# A nanobody against a Methanobrevibacter acetyltransferase

The target was a GNAT family acetyltransferase from Methanobrevibacter, possibly a single domain of the protein. The site combined one face of a helix, the loop after it and the neighbouring strands.

Target sequence: METILTNEKDERFIELSNELNNEYYSNIGEDSLKYLDYNTLEDPHVVLLVLNWGNPIACASYRIFDEQSVEIRRVYVKKRYRNKKIAYKLVKALEKLAMENNFKYSIIETGSENMAAINLYKKLGYEKIDNFGFFKDDDACICMRKEFKTLIF

Starting nanobody (VHH) sequence: QVQLQESGGGLVQPGGSLRLSCAASGDFNDFSTVGWYRQAPGHQRELVAVKRAFGPPEYTESVKGRFTISRDNARKMVYLQMNSLKPEDTAVYYCNARVAVFKGLEVEPEDYWGQGTQVTVSS

Predicted starting complex, target first:
């Protein structure tokens, strides 16, 4: 199992991202369609891909949210590889990379009914915050944030 | 595993310009953070410029407005454009890179340094 660092233009990442979109559509139907513009990959992203024998099986990414924060996005693990802490470890790796780039916070958005994602981010130390930006006043979404600890010497 | 090699140093008159290059080789995906440091004889190595993946570059005060750091991740290159050079800029210049190294799903950032290139600004 191999992890590689890539970007939003990697076709393997785009394919996994489309699989994630299809899974959302299967779960919540047409309600997922209103988020398509938000879920585009036009901005620069720091992307992690997991390859098993050269085959993409998981991804996770972040983009800049603001001067101090990244937004974790497109966390996806193929069904047969789930329950192996892959998503947890990928998000932890992204957090390390964000701290190396001097970011202080990590932010996520997920569906209010997506208990698997909510529990994952709680386990990673994220806390619920008020919705913001596109998600302001959207009761179907929950926003969560983690503050990184920074050592000053 | 990762090796950095600087080039582009030399002797220049005050007010002149030089462009330093740093070529990276070895097995890695991309740089996390890149930088240039310098060391004059009898002095400690000091930061000149640093560029992270996102955000503006940072410069030590004495070079602001005169030096520009840039990076080309596809070619694994780091650059330092030095303009309006002064005798105080005389030093050995070192390229520094922090790279992400993965062991399975774990990431360990690692620092690498070049051997340095001499910049001499005649008084």
């Amino acid at each position: 199992m191999e992890t590689i660092l890539t970007n939003e233009k990697d076709e393997r990442f785009i394919e996994l991202s489309n699989e994630l979109n299809n899974e959302y559509y299967s779960n919540i139907g047409e309600d997922s369609l209103k988020y398509l513009d938000y879920n585009t990959l036009e901005d620069p992203h720091v992307v992690l891909l997991v390859l098993n024998w050269g085959n993409p099986i998981a991804c996770a990414s972040y983009r800049i949210f603001d001067e101090q924060s990244v937004e974790i996005r497109r966390v996806y693990v193929k069904k047969r590889y789930r329950n192996k802490k892959i998503a947890y470890k990928l998000v932890k790796a992204l957090e390390k990379l964000a701290m190396e780039n001097n970011f202080k916070y990590s932010i996520i958005e997920t569906g209010s009914e997506n208990m698997a994602a909510i529990n994952l981010y709680k386990k990673l130390g994220y806390e619920k915050i008020d919705n913001f930006g596109f998600f302001k006043d959207d009761d179907a979404c929950i926003c969560m944030r983690k503050e990184f600890k920074t050592l000053i010497f | 595993q990762v090796q950095l090699q600087e080039s582009g140093g030399g002797l220049v008159q005050p007010g002149g310009s030089l462009r330093l290059s740093c070529a990276a080789s070895g097995d890695f995906n991309d740089f996390s953070t890149v930088g240039w440091y310098r060391q004059a004889p009898g002095h400690q190595r000091e930061l000149v410029a640093v560029k992270r993946a996102f955000g503006p570059p940072e410069y030590t005060e004495s070079v602001k407005g005169r030096f520009t750091i840039s990076r080309d991740n596809a070619r694994k290159m780091v650059y330092l454009q030095m303009n309006s050079l002064k005798p105080e800029d005389t030093a050995v210049y070192y390229c520094n890179a922090r790279v992400a190294v993965f062991k399975g799903l774990e990431v360990e950032p690692e620092d690498y340094w070049g051997q340095g290139t001499q910049v001499t600004v005649s008084s």

All structures and effects on binding described here were computed, not measured. Numbering runs sequentially along each chain and follows no antibody scheme.

In the starting model, the binder's CDR3 lay along the target helix from I86 to E100 and reached the strand residues T3, L48 and V50. CDR2 covered the end of the helix at N101 and a hydrophobic patch around V46, Y62, I64 and F103, while CDR1 touched target L5.

## The helix face beneath CDR1 and CDR3

The first step was S to F at position 32 in CDR1, where serine had only grazed target N101. Carrying this substitution, the binder was predicted to interact about as strongly as the starting design, which remained the incumbent. The ring settled against target L97, but binder R52 lost its packing on target N102, so gain and loss may have cancelled.

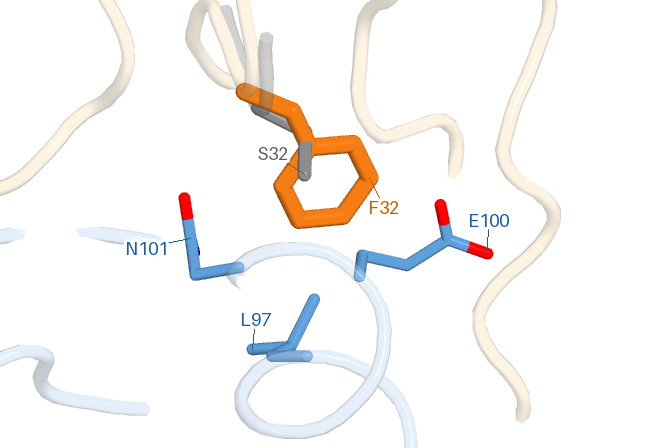
S to F at position 32 near target L97, E100 and N101, with the old side chain gray, the new one orange and target residues blue. The close-ups each come from a single predicted structure, whose polar contacts are dashed; the description keeps to bonds found in a majority of the models.

Next came G to R at position 104 with V to I at position 107, both in CDR3. The glycine backbone had hydrogen-bonded to target T3, while the valine had packed on target A93 and K96 and made a backbone hydrogen bond to K96. I read the prediction as a large loss for binding, and the pair was dropped. No reliable pose emerged. Arginine may have disturbed a turn that needed glycine's flexibility, but neither substitution was tested alone.

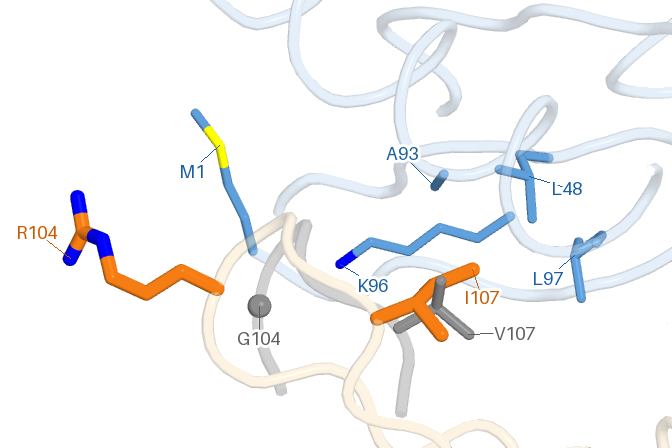
G to R at position 104 and V to I at position 107, with target M1, L48, A93, K96 and L97.

V to E at position 107 then replaced the same valine beside target A93 and K96. This variant was predicted to bind worse, so valine stayed. The binder again could not be placed with confidence, though a carboxylate would plausibly be costly to bury against that largely nonpolar stretch of helix.

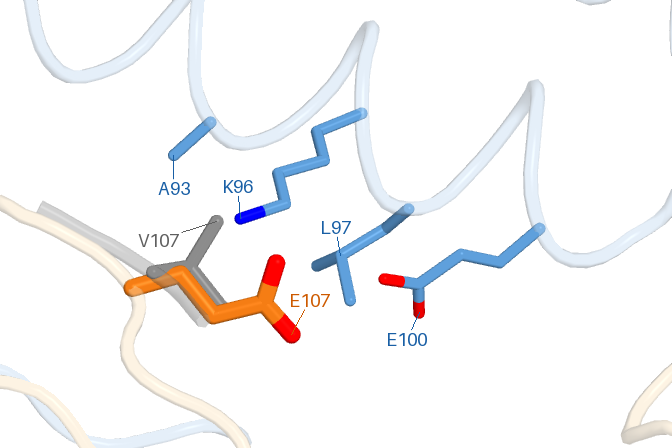
V to E at position 107, with target A93, K96, L97 and E100.

## CDR2 at the end of the helix

F to M at position 54 in CDR2 came with E to D at position 108 in CDR3. The phenylalanine had covered target P44, V46, Y62, I64 and F103, and the glutamate had just brushed target K96. The variant was computed to bind about as tightly as the incumbent and was not kept. Methionine traded target F103 for H45 and R63, aspartate stayed marginal, and binder R52 lost its packing on target N102. Another sizeable hydrophobic side chain apparently could serve this patch.

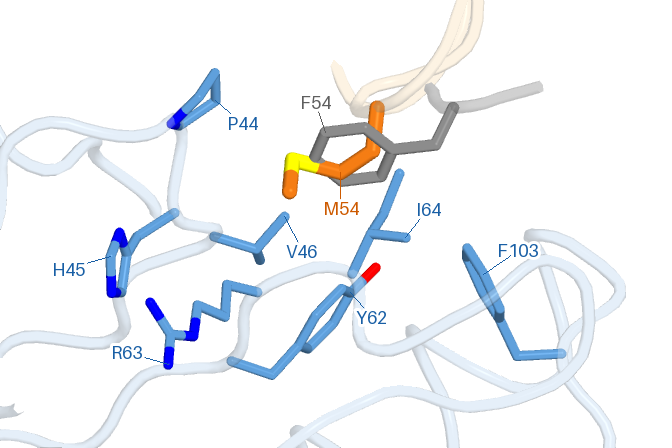
F to M at position 54, with target P44, H45, V46, Y62, R63, I64 and F103.

A to K at position 53 changed a CDR2 residue whose backbone hydrogen-bonded to target N101. With lysine, the predicted affinity rose, and this design became the incumbent. The backbone bond persisted and no new contact appeared, so the contacts did not explain the gain.

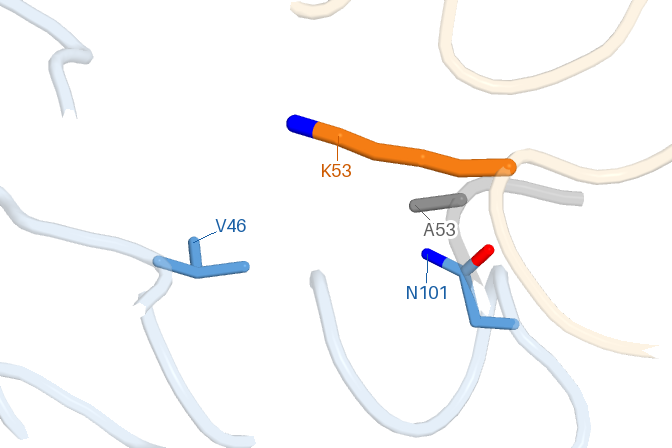
A to K at position 53, with target V46 and N101.

## Packing across the strands and helix

The next step combined F to H at position 31 in CDR1 with V to L at position 107. The phenylalanine had no consistent partner, and the valine had its packing on target A93 and K96 and its backbone bond to K96. Carrying both substitutions, the binder formed a far stronger predicted interaction and took over as incumbent.

H31 lay against target L5 and V46, and L107 against target K96 and L97, without the backbone bond. Elsewhere, binder E58 hydrogen-bonded to target N102, binder F102 reached target A93, and binder E106 formed a salt bridge with target K89. All three loops seemed to have seated better, though I could not assign that to either substitution.

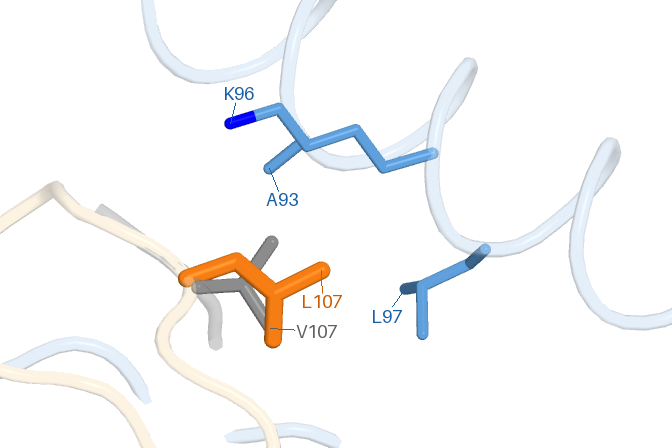
V to L at position 107, with target A93, K96 and L97.

F to T at position 54 replaced a ring that now touched target V46, Y62, I64, N101 and F103. To my eye, the prediction was a loss for binding, and phenylalanine was retained. Threonine kept only the residue's backbone hydrogen bond to N101, probably being too short to span the patch as phenylalanine and methionine had.

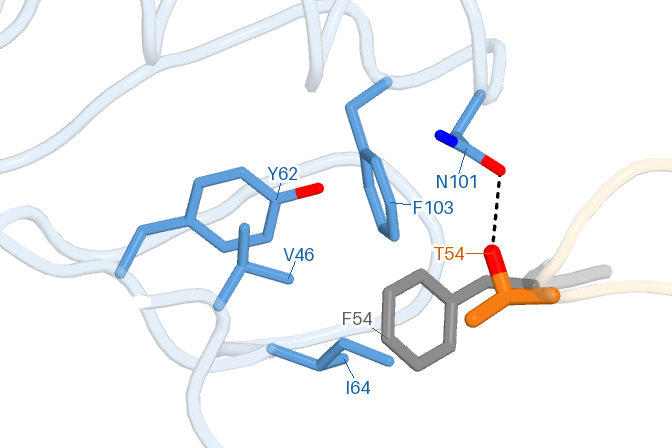
F to T at position 54, with target V46, Y62, I64, N101 and F103.

## Charged and nonpolar contacts of CDR3

R to L at position 98 and E to S at position 106 replaced the CDR3 residues that formed salt bridges with target E100 and K89, respectively. This variant was expected to bind about the same, and the incumbent stood. Leucine scarcely reached E100, and serine had no stable contact. The bridges may have contributed little overall, as often happens when water competes for the charges.

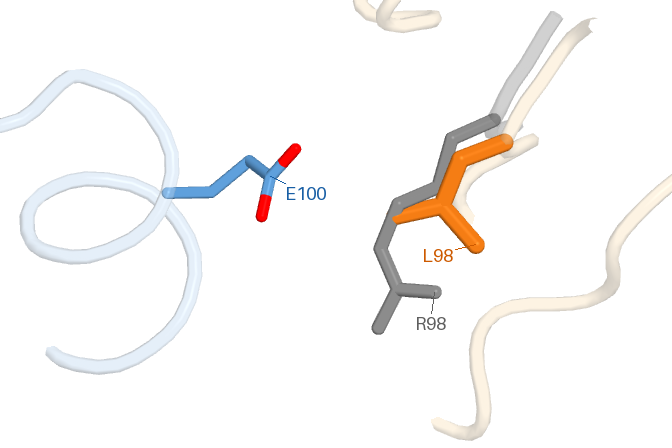
R to L at position 98, with target E100.

H to V at position 31 was paired with F to M at position 102 in CDR3. The histidine had rested on target L5 and V46, and the phenylalanine on target T3, L48 and A93. The variant was computed to bind far less tightly than the incumbent and was discarded. There was no trustworthy pose to inspect. Flat rings may have suited these strand surfaces, but the two effects could not be separated.

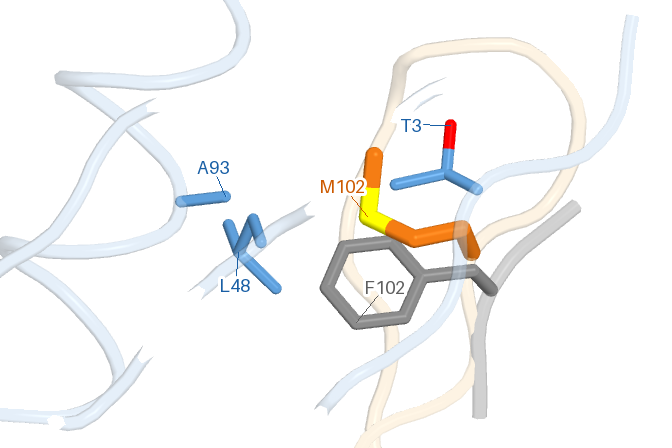
F to M at position 102, with target T3, L48 and A93.

## Around target N101 and the following loop

T to R at position 33 in CDR1 came with R to L at position 52 in CDR2. The threonine had no steady partner at this stage, while the arginine packed on target N101 and N102 and hydrogen-bonded to the backbone of target E100. With this pair, the predicted affinity fell, and neither was kept. L52 preserved the packing without the hydrogen bond, R33 only skimmed E100, and binder L107 gained target A93. Losing a donor to the exposed carbonyl at the helix end was one plausible cause.

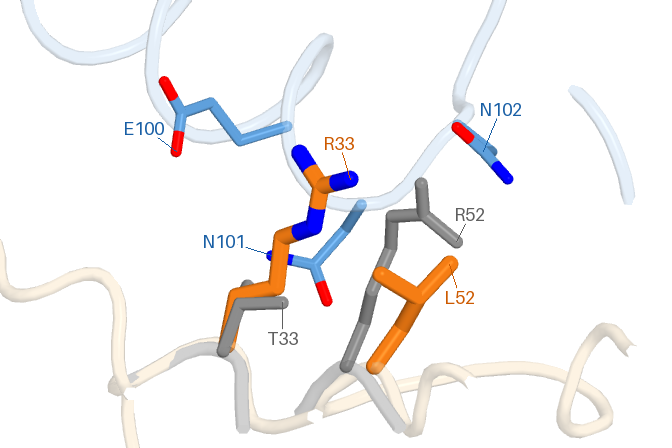
R to L at position 52 and T to R at position 33, with target E100, N101 and N102.

F to N at position 54 returned to the ring lying over target V46, Y62, I64, N101 and F103. Carrying asparagine, the binder formed a far weaker modelled interaction, leaving the incumbent in place. Only the backbone bond to N101 and packing on F103 survived. As with threonine, a small polar group seemed a poor match for the patch, although the contacts did not show why this loss was larger.

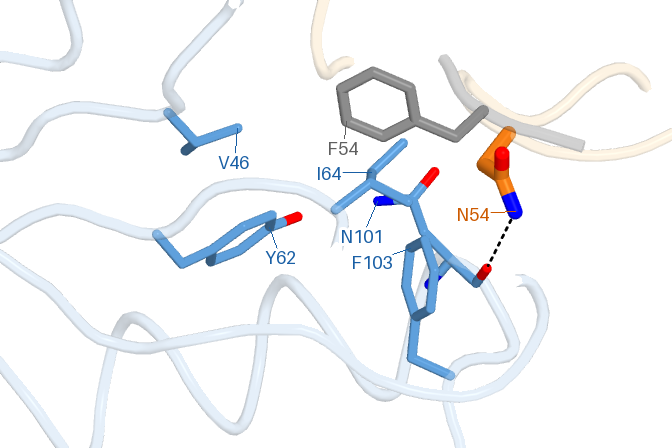
F to N at position 54, with target V46, Y62, I64, N101 and F103.

## CDR3 along the helix

P to F at position 109 altered a CDR3 residue that had touched target E100 at the start but had no persistent contact in the incumbent. I read the prediction as a gain for binding, and the variant became the incumbent. The ring packed on target K96, L97 and E100, and binder L107 picked up target A93. Phenylalanine probably extended the hydrophobic seam along the helix, where the aliphatic stems of lysine and glutamate offered packing surface beside L97.

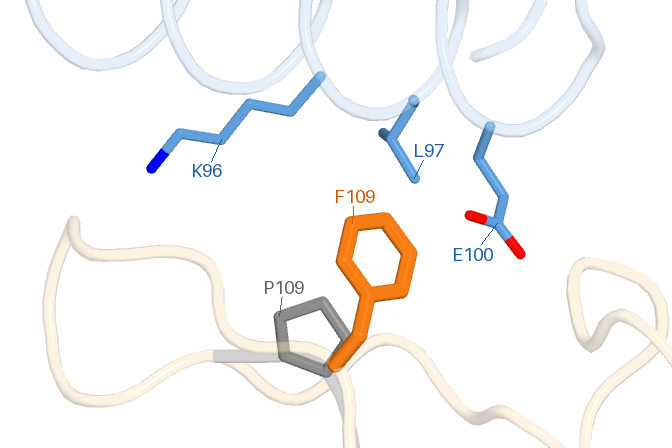
P to F at position 109, with target K96, L97 and E100.

A to R at position 100 followed, at a CDR3 alanine in glancing contact with target L5 and L97. This variant was predicted to bind worse and was set aside. The arginine packed on L97 and binder R98 gained packing on target E100, but binder F109 lost L97. The larger residue may have crowded a better-placed neighbour.

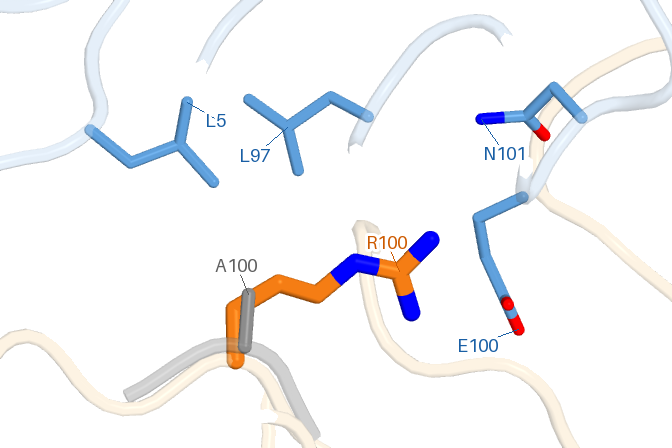
A to R at position 100, with target L5, L97, E100 and N101.

K to R at position 53 was combined with L to Y at position 105 in CDR3. The lysine backbone had bonded to target N101, and the leucine had sat among target V50, I86 and K89. The variant was computed to bind less tightly than the incumbent and was not carried forward. Both new residues kept those partners, and binder H31 gained a hydrogen bond to the backbone of target T6. Binder E106 lost its bridge to K89, but that bridge had seemed dispensable earlier, so the contacts offered no clear explanation.

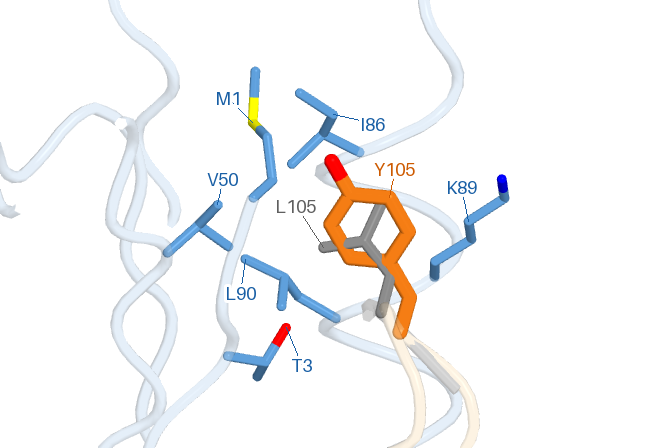
L to Y at position 105, with target M1, T3, V50, I86, K89 and L90.

L to Y at position 107 replaced the leucine lying across target A93, K96 and L97. With tyrosine, the modelled affinity fell, and leucine stayed. Tyrosine held A93 and K96 but missed L97. New contacts from binder H31, K53 and R98 to target T6, V46 and E100, respectively, evidently did not compensate. The rigid ring probably fitted the helix less closely than leucine had.

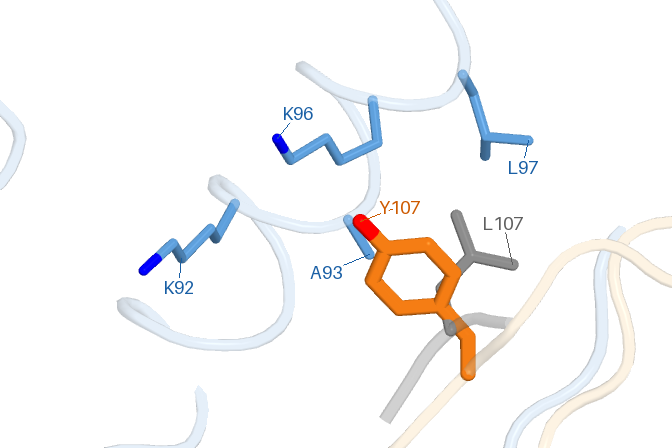
L to Y at position 107, with target K92, A93, K96 and L97.

F to S at position 102 and F to G at position 109 replaced one ring on target T3, L48 and A93 and another on target K96, L97 and E100. Carrying both, the binder formed a far weaker predicted interaction, and the incumbent was unchanged. Serine hydrogen-bonded to the backbone of T3, and glycine hardly met E100.

Binder H31, K53 and G104 gained contacts, but binder T33 lost a hydrogen bond to target E100, and binder F54 and L105 lost packing on target N101 and I86, respectively. The added contacts apparently could not replace the surface the two rings had buried.

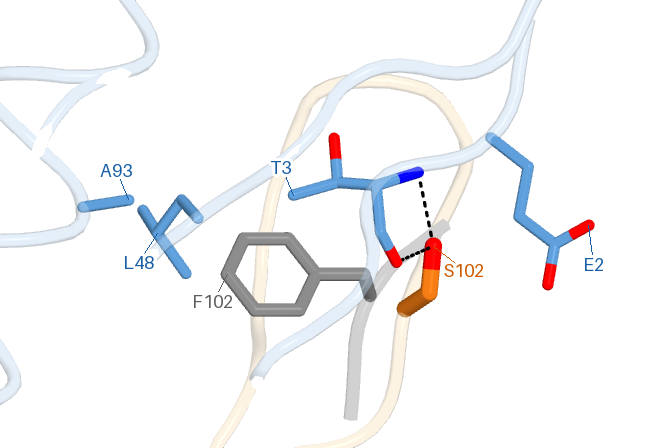
F to S at position 102, with target E2, T3, L48 and A93.

## The whole interface

The best design carried F to H at position 31, A to K at position 53, V to L at position 107 and P to F at position 109. Its interface was modelled with confidence, and it was predicted to bind far better than the starting nanobody.

Final sequence: QVQLQESGGGLVQPGGSLRLSCAASGDFNDHSTVGWYRQAPGHQRELVAVKRKFGPPEYTESVKGRFTISRDNARKMVYLQMNSLKPEDTAVYYCNARVAVFKGLELEFEDYWGQGTQVTVSS

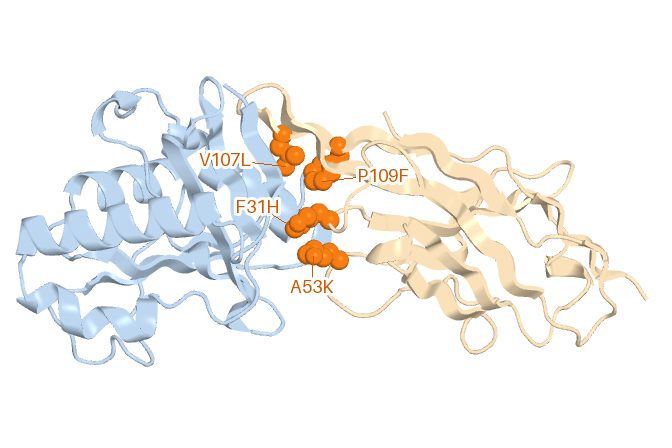
The final complex, with the target pale blue, the binder pale orange and the side chains that differ from the start as orange spheres.

The predictions favored well-fitted hydrophobic packing. Binder position 54 needed a large nonpolar side chain over target V46, Y62 and I64. Along the helix around target K96 and L97, the preferred binder residues were leucine at 107 and phenylalanine at 109, with alanine preferred to arginine at 100. Lysine at 53 helped for reasons the contacts left unclear.

The favored binder also kept H31, F102, G104 and L105 against the strands and R52 at the helix end, although those positions were only changed in pairs. The salt bridges from binder positions 98 and 106 appeared to matter less. The predictions argued against small polar residues at 54, glutamate or tyrosine at 107, and removing the rings at 102 and 109 together.